# A nanobody against an IS21-like transposase domain

The site posed a mixed chemical problem: strands bearing both charged and small nonpolar side chains lay beside a loop of histidine, glycine, glutamate and proline. A binder had to cover the nonpolar surface while accommodating charges and exposed backbone. The target was the transposase for insertion sequence element IS21-like C-terminal domain-containing protein from Corynebacterium, possibly just one domain of it.

Target sequence: MFGVRPAVRLPRNYYVTVDTNQYSVDPTFIDRLVTVRSTLDEIAVTGPHGEPAAVHPRHWGQHKVITDPAHTQTARAMRRDLATASERFQPDTAVDIADLSIYDHIA

Starting nanobody (VHH), numbered sequentially: EVQLVESGGGLVQAGGSLRLSCAASGSISNIISTGWYRQAPGKQRVVVASIDDDGSIYYSNSVKGRFTISRDNAKNTVYLQMNSLKPEDTAVYYCWLFAWSGRDYWGQGTQVTVSS

Computed backbone of the complex, before any changes:
Amino acid sequence: MFGVRPAVRLPRNYYVTVDTNQYSVDPTFIDRLVTVRSTLDEIAVTGPHGEPAAVHPRHWGQHKVITDPAHTQTARAMRRDLATASERFQPDTAVDIADLSIYDHIA
Amino acid sequence: EVQLVESGGGLVQAGGSLRLSCAASGSISNIISTGWYRQAPGKQRVVVASIDDDGSIYYSNSVKGRFTISRDNAKNTVYLQMNSLKPEDTAVYYCWLFAWSGRDYWGQGTQVTVSS
């Protein structure tokens, strides 16, 4: 991926792939376009307007998963907030978004 | 260790102008991006303007034509010239600096208040 800057929509698991390795990204960018930037030593990810989204040391193995614990903490906080909001705003007909993939289970 | 210090905020009447500055206290090279967020009370922090490493500039639709972002690479300082200010521009303005050799750096914020 050296020298290429693809824009990709950040999936719900909040990882981007570079040369078979997965790197975590700030989950607040889920479903938004992110741009992956690389050097020999680092992977950086920016949001749609240049916002900082991730920085990692570059890994040259295969099929590695590189996670910044701050992203995991943010994702956990986001899931907690969604569960709380679902309990408050959609009591009778709501599907618990934090426990189920509403798209997959309903379809 | 890098710290960002915003300055230039304050109280101004609608139609007025302010210039925000964000100076890095330290040596940073290989900047990926820099810019400004703002956060109004009770709302999420949103991007106002940014400059990327290739010189590309973004402005949000609400500020386009009124605000101008610029930077001085020798001083590691980014500026936001805010003209034709509106009460809707009232917010805490935060700068960021994203660099390869470091992490994302954030200022502590400067209040901008626009009275009608």

All structures and binding effects were computed, not measured. Each trial applied one or more replacements to the baseline, the best design up to that point.

## CDR3 and the start of CDR1

With W100F, predicted binding seemed to hold. The binder's Trp100, in CDR3, had lain against target Arg37, Ser38, Thr39, Glu42 and Ala44. Phenylalanine kept all but Ser38, suggesting that a smaller aromatic ring could cover most of this patch. The baseline kept tryptophan.

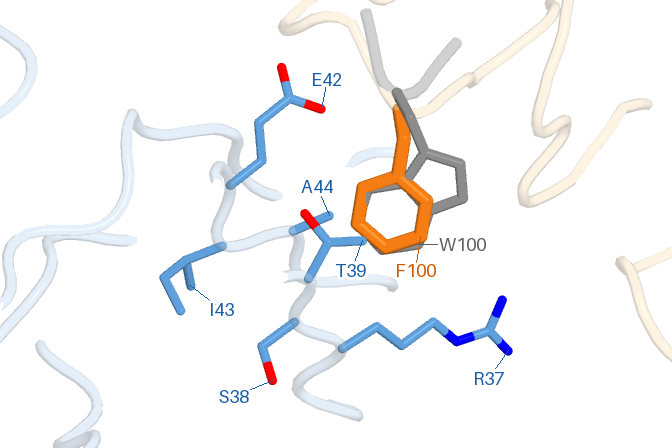
W100F beside target Arg37, Ser38, Thr39, Glu42 and Ala44, with the old side chain gray, the new one orange and target residues blue. Here and below, any dashes link polar atoms that lie close in one sampled model; some don't hold up in repeat predictions, and the text doesn't count them.

The sequence containing I28V was predicted to bind more tightly and became the baseline. Neither side chain at this CDR1 position made lasting contact with the target, so the contacts did not explain the gain.

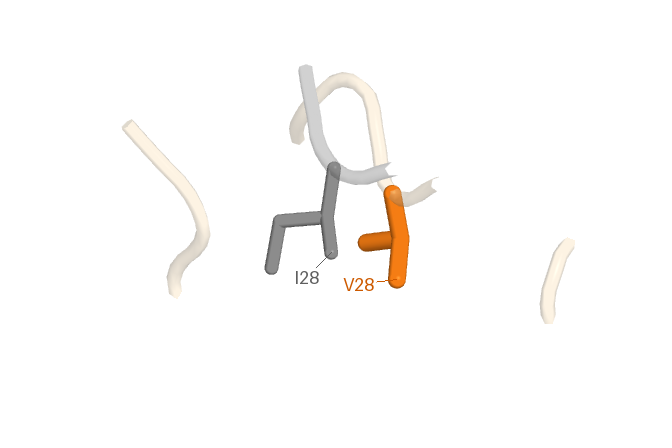
I28V, with no target residue near enough to be drawn.

## Around the target's His49 and Gly50

Bearing Y58S, the binder was expected to bind far less strongly. Its Tyr58, in CDR2, had rested against target His49, and with serine no reliable complex could be modelled. Serine was probably too short to replace the ring's surface.

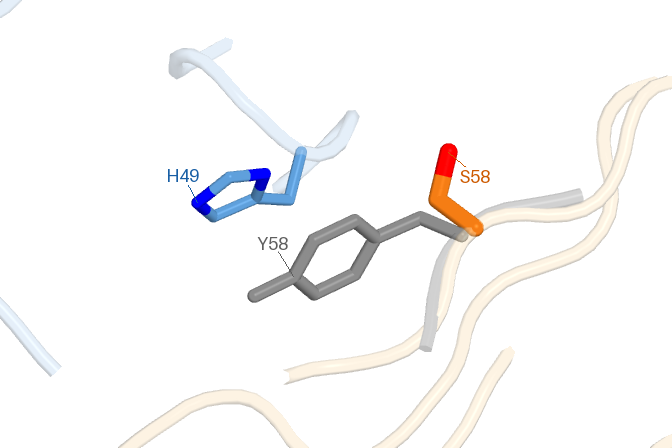
Y58S overlaid on the earlier design's pose, beside target His49.

The Y58E variant was predicted to bind far less tightly than the baseline. Again the placement of the binder was uncertain. Glutamate reaches further than serine, but its carboxylate was apparently a poor substitute for a ring against target His49.

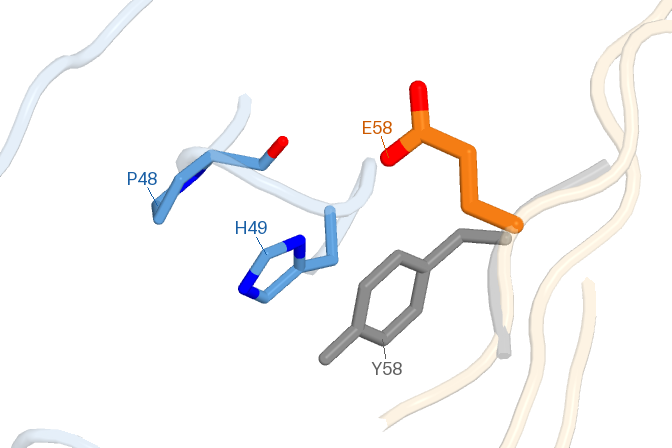
Y58E overlaid on the earlier design's pose, near target Pro48 and His49.

For S33N, predicted binding moved sharply downward. The binder's Ser33, in CDR1, had nestled against target Gly50 and hydrogen-bonded to its backbone. The variant gave no dependable pose, though the larger amide may have been hard to fit so close to the target's main chain.

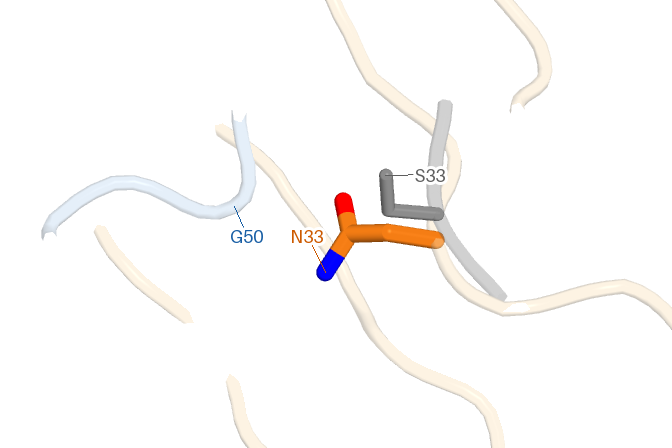
S33N next to target Gly50.

Mutant D52E showed enhanced binding in the prediction. The binder's Asp52, in CDR2, had formed a salt bridge with target Arg37 in the starting model but only grazed it in the current baseline. Glutamate made that bridge and also touched Gly50, presumably because its extra methylene gave it the reach. D52E was carried forward.

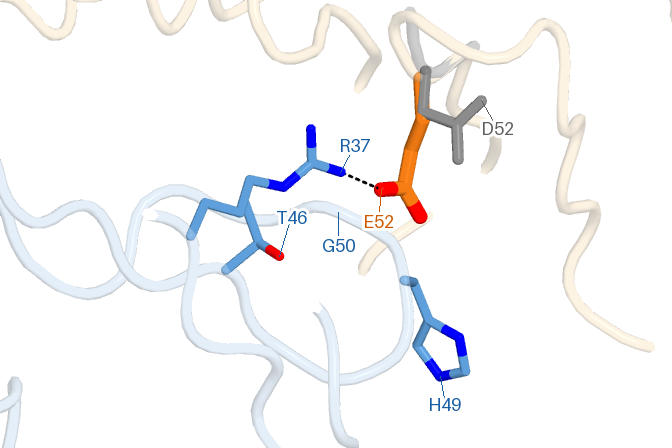
D52E among target Arg37, Thr46, His49 and Gly50.

## CDR2 and CDR3

With S56T+S101G+D104V, the modelled association improved, and all three replacements entered the baseline. Binder position 56, in CDR2, still had no persistent target contact. In CDR3, Gly101 kept the backbone hydrogen bond to target Glu42, and Val104 lay against target Pro52 as aspartate had. A nonpolar side chain plausibly suited the proline ring better, but no replacement could be credited individually.

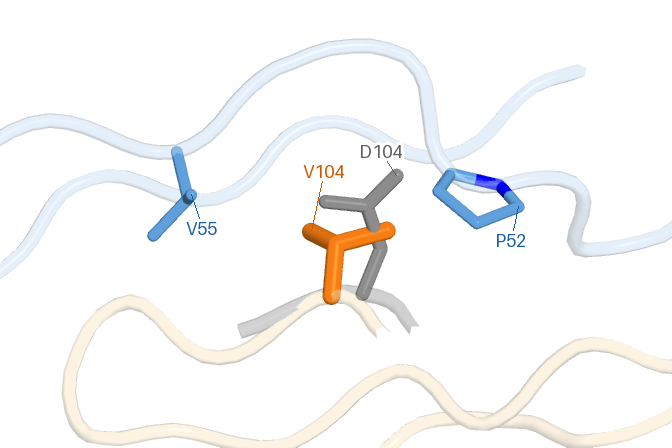
D104V near target Pro52 and Val55.

The sequence containing S50L was predicted to bind much more loosely. The binder's Ser50, in CDR2, had hydrogen-bonded to the backbone of target His49. Leucine lost that bond and pressed against His49, Gly50 and Glu51, while binder Ser33, Val47 and Trp96 each lost packing against that loop. The added bulk seemed to displace its neighbors.

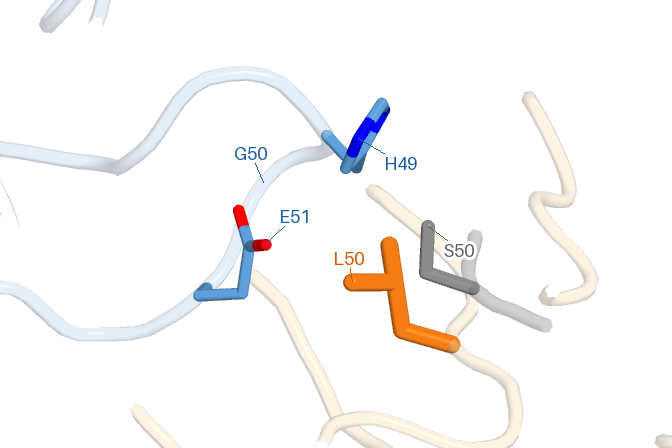
S50L against target His49, Gly50 and Glu51.

Bearing E52H+G101H+G102N, the binder was expected to bind less strongly. Its His52 touched target His49, giving up glutamate's bridge to Arg37 and contact with Gly50. Both CDR3 positions kept their backbone bonds to target Glu42, and binder Trp96 and Trp100 gained contacts with Gly50 and Phe2, respectively. The lost charge pair was a likely cause, although it was not isolated.

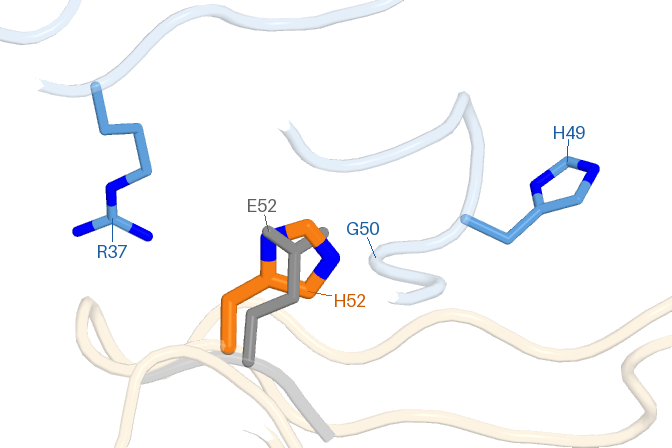
E52H near target Arg37, His49 and Gly50.

## The target loop and adjoining strands

The S33N variant, made now on the updated baseline, was predicted to bind less tightly. Asparagine kept the hydrogen bond to target Gly50 but not the packing. Binder Trp96 gained contact with Gly50, while Ile32 parted from target Arg37 and Glu52 lost both Arg37 and Gly50. The larger residue apparently preserved its own bond at its neighbors' expense.

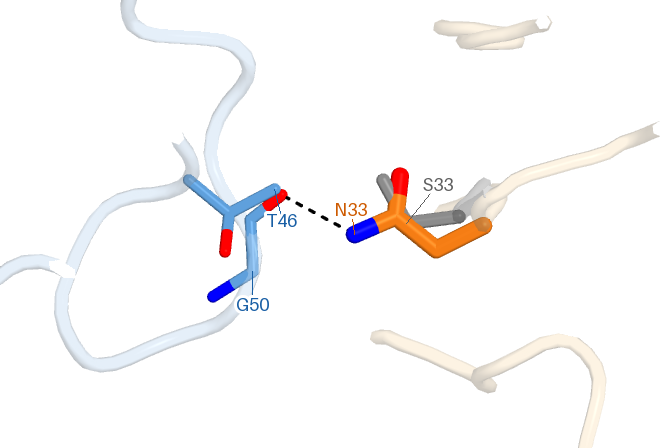
S33N near target Thr46 and Gly50.

For S50G+W96L+F98D, predicted binding fell steeply, with no trustworthy pose. Glycine removed the hydroxyl that had bonded to target His49. In CDR3, leucine replaced a broad ring lying on target Glu51 and Pro52, and aspartate put a charge where phenylalanine had covered Thr46, Pro52 and Val55. Any of these could have contributed.

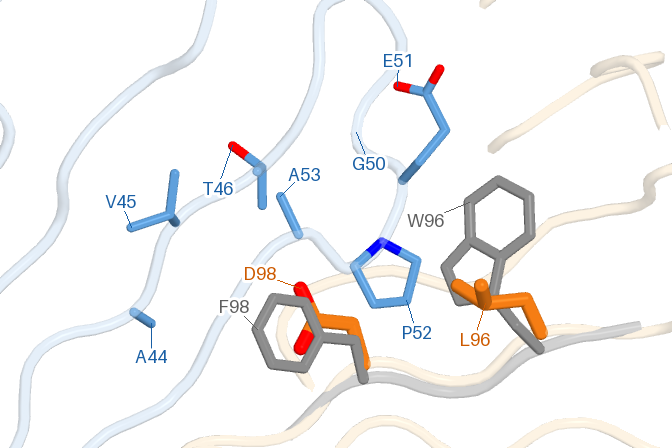
W96L and F98D overlaid on the earlier design's pose, near target Thr46, Glu51 and Pro52.

Mutant D53Q+W96Y+W100G showed greatly diminished binding in the prediction. The binder's neutral Gln53, in CDR2, lost aspartate's salt bridge to target Arg37. Tyr96 kept Pro52 but not Glu51, and Gly100 merely brushed Glu42, vacating the patch tryptophan had covered. Framework Trp106 also left target Pro52. Charge pairing and aromatic coverage were lost together, so their shares were unclear.

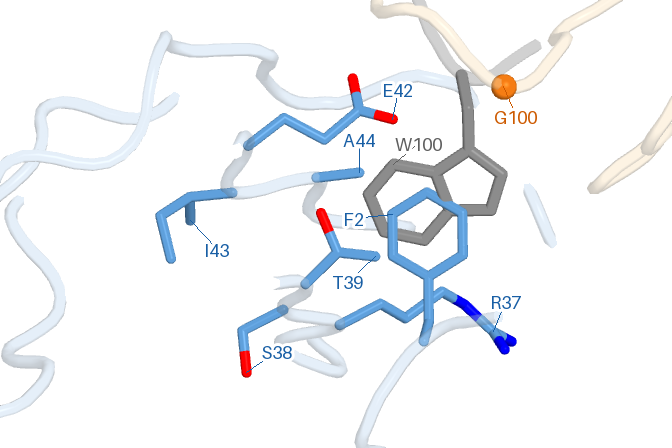
W100G beside target Arg37, Ser38, Thr39, Glu42 and Ala44.

## CDR1 and CDR2

With I31V, the modelled association stayed about level, and the baseline was retained. Neither side chain at this CDR1 position consistently touched the target. Binder Trp100 picked up a contact with target Phe2, to no evident benefit.

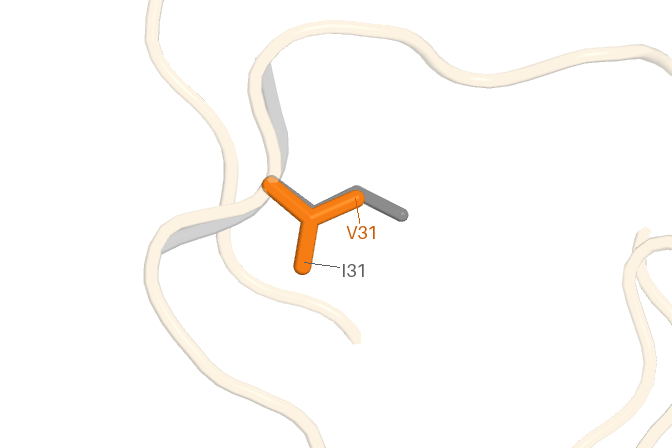
I31V, with no target residue within drawing range.

The sequence containing Y58M was predicted to bind more loosely. Methionine still lay against target His49, and the setback was milder than those of serine and glutamate on an earlier baseline. This suggested that a long nonpolar chain could partly stand in for tyrosine, with a flat ring suiting the imidazole best.

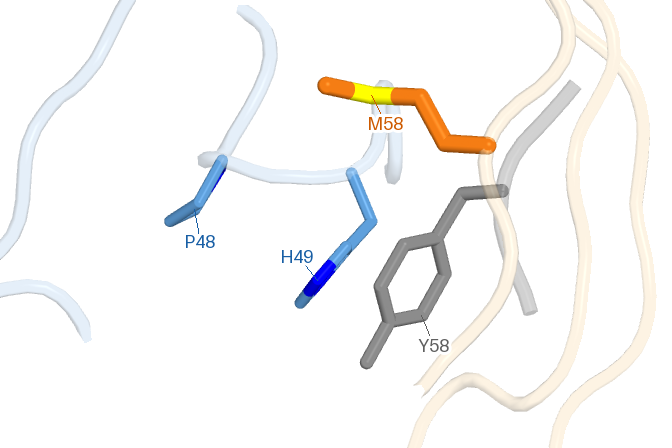
Y58M beside target Pro48 and His49.

## Across Arg37, Glu42 and Gly50 of the target

Bearing I32D+W100F+G102P, the binder was expected to bind far less strongly and could not be placed with confidence. W100F alone had been tolerated earlier, which pointed toward the other replacements. Aspartate removed the nonpolar CDR1 side chain that had leaned on target Arg37. Proline lacks an amide hydrogen and restricts the backbone, so it may have disrupted Gly102's bond to target Glu42.

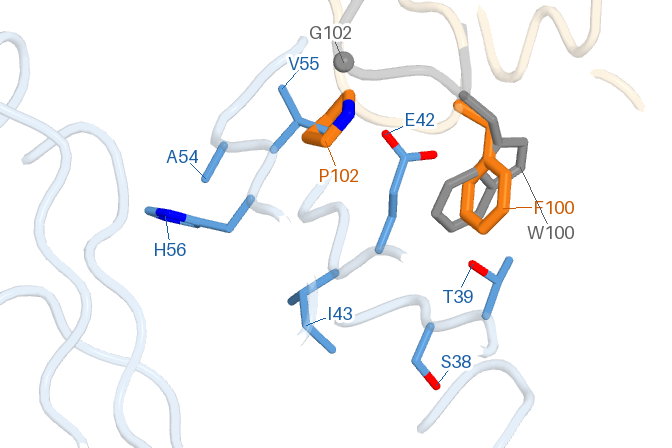
W100F and G102P overlaid on the earlier design's pose, near target Thr39, Glu42 and Val55.

The E52T+W100N+G102K variant was predicted to bind far less tightly than the baseline. The binder's short, neutral Thr52 lost the bridge to target Arg37, and Asn100 only skimmed Thr39 and Glu42. Lys102 lost the backbone bond to Glu42, and framework Val47 separated from target His49. The interface appeared to loosen broadly, with no single cause identifiable.

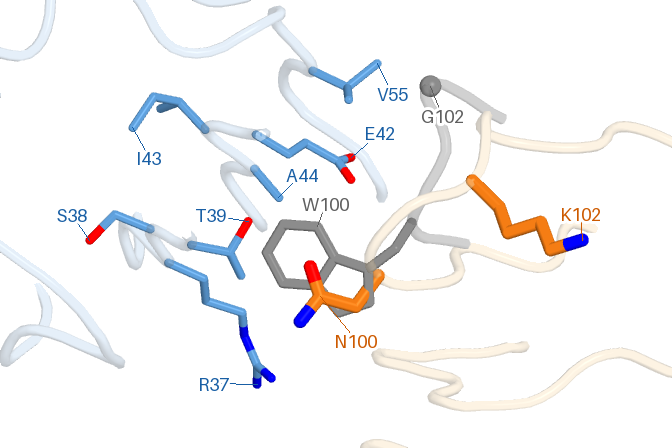
W100N and G102K near target Arg37, Thr39, Glu42 and Val55.

For S33H, predicted binding dropped sharply. Histidine touched target Gly50 but lost serine's hydrogen bond to its backbone. Binder Glu52 also lost contact with Gly50, although Trp96 gained it. As with asparagine, the space seemed too tight for a larger side chain.

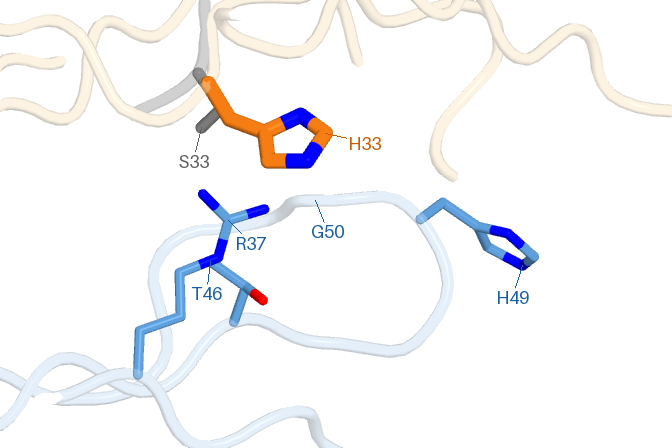
S33H among target Arg37, Thr46, His49 and Gly50.

Mutant I32F+G102K+V104T showed much weaker predicted binding. The binder's Phe32 kept target Arg37 and added Ala44 and Thr46, while Lys102 kept the backbone bond to Glu42 and reached Val55 and Pro57. Thr104 stayed on Pro52, and Trp96 gained Gly50. The contacts did not account for the decline, and showed that touching more of the target need not help.

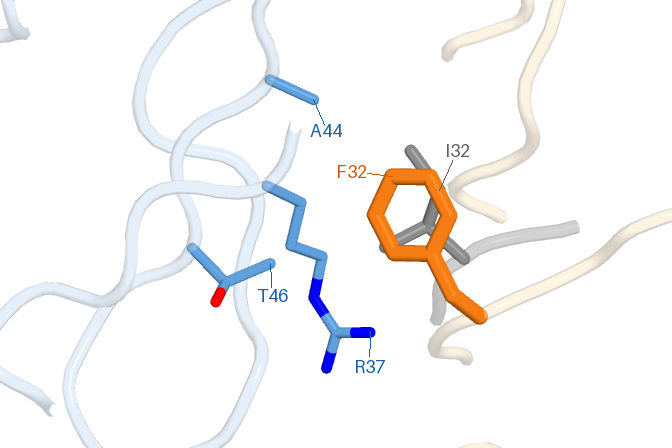
I32F beside target Arg37, Ala44 and Thr46.

## What the target favored

The best design carried I28V+D52E+S56T+S101G+D104V. It was predicted to bind far better than the start, with a confidently modelled interface.

Final sequence: EVQLVESGGGLVQAGGSLRLSCAASGSVSNIISTGWYRQAPGKQRVVVASIEDDGTIYYSNSVKGRFTISRDNAKNTVYLQMNSLKPEDTAVYYCWLFAWGGRVYWGQGTQVTVSS

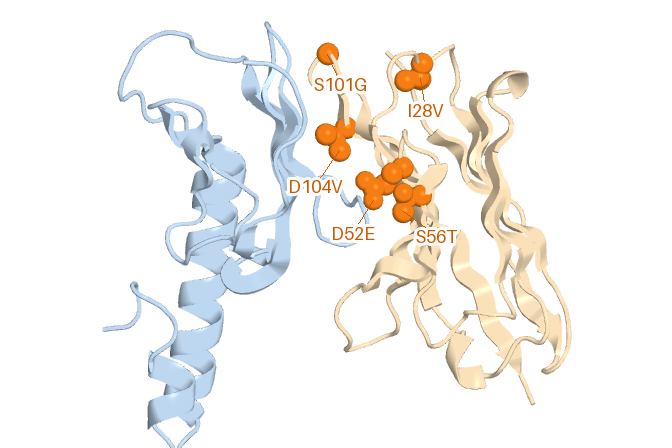
The final complex, with the target pale blue, the binder pale orange and side chains that differ from the start as orange spheres.

The predictions favored acidic side chains facing target Arg37: glutamate at binder position 52, alongside Asp53, with Ile32 packing against the same arginine. At the backbone of target His49 and Gly50, they favored small hydrogen-bonding residues, Ser50 and Ser33, with Tyr58 against the histidine.

Aromatics supplied much of the remaining surface. Binder position 100 accepted tryptophan or phenylalanine over the strands, while Trp96, Phe98 and Trp106 gathered around target Pro52 with Val104. Framework Tyr37 and Val47 met target Glu51, and Gly101 and Gly102 bonded to target Glu42 through their backbones. Support for positions 32, 53, 96, 98, 101, 102 and 104 came only from modelled contacts and combined trials.

The clearest things to avoid, by these predictions, were added bulk at binder positions 33 and 50 and loss of the ring at 58. Combinations that removed an acidic partner of target Arg37 or stripped aromatics from CDR3 also fared poorly.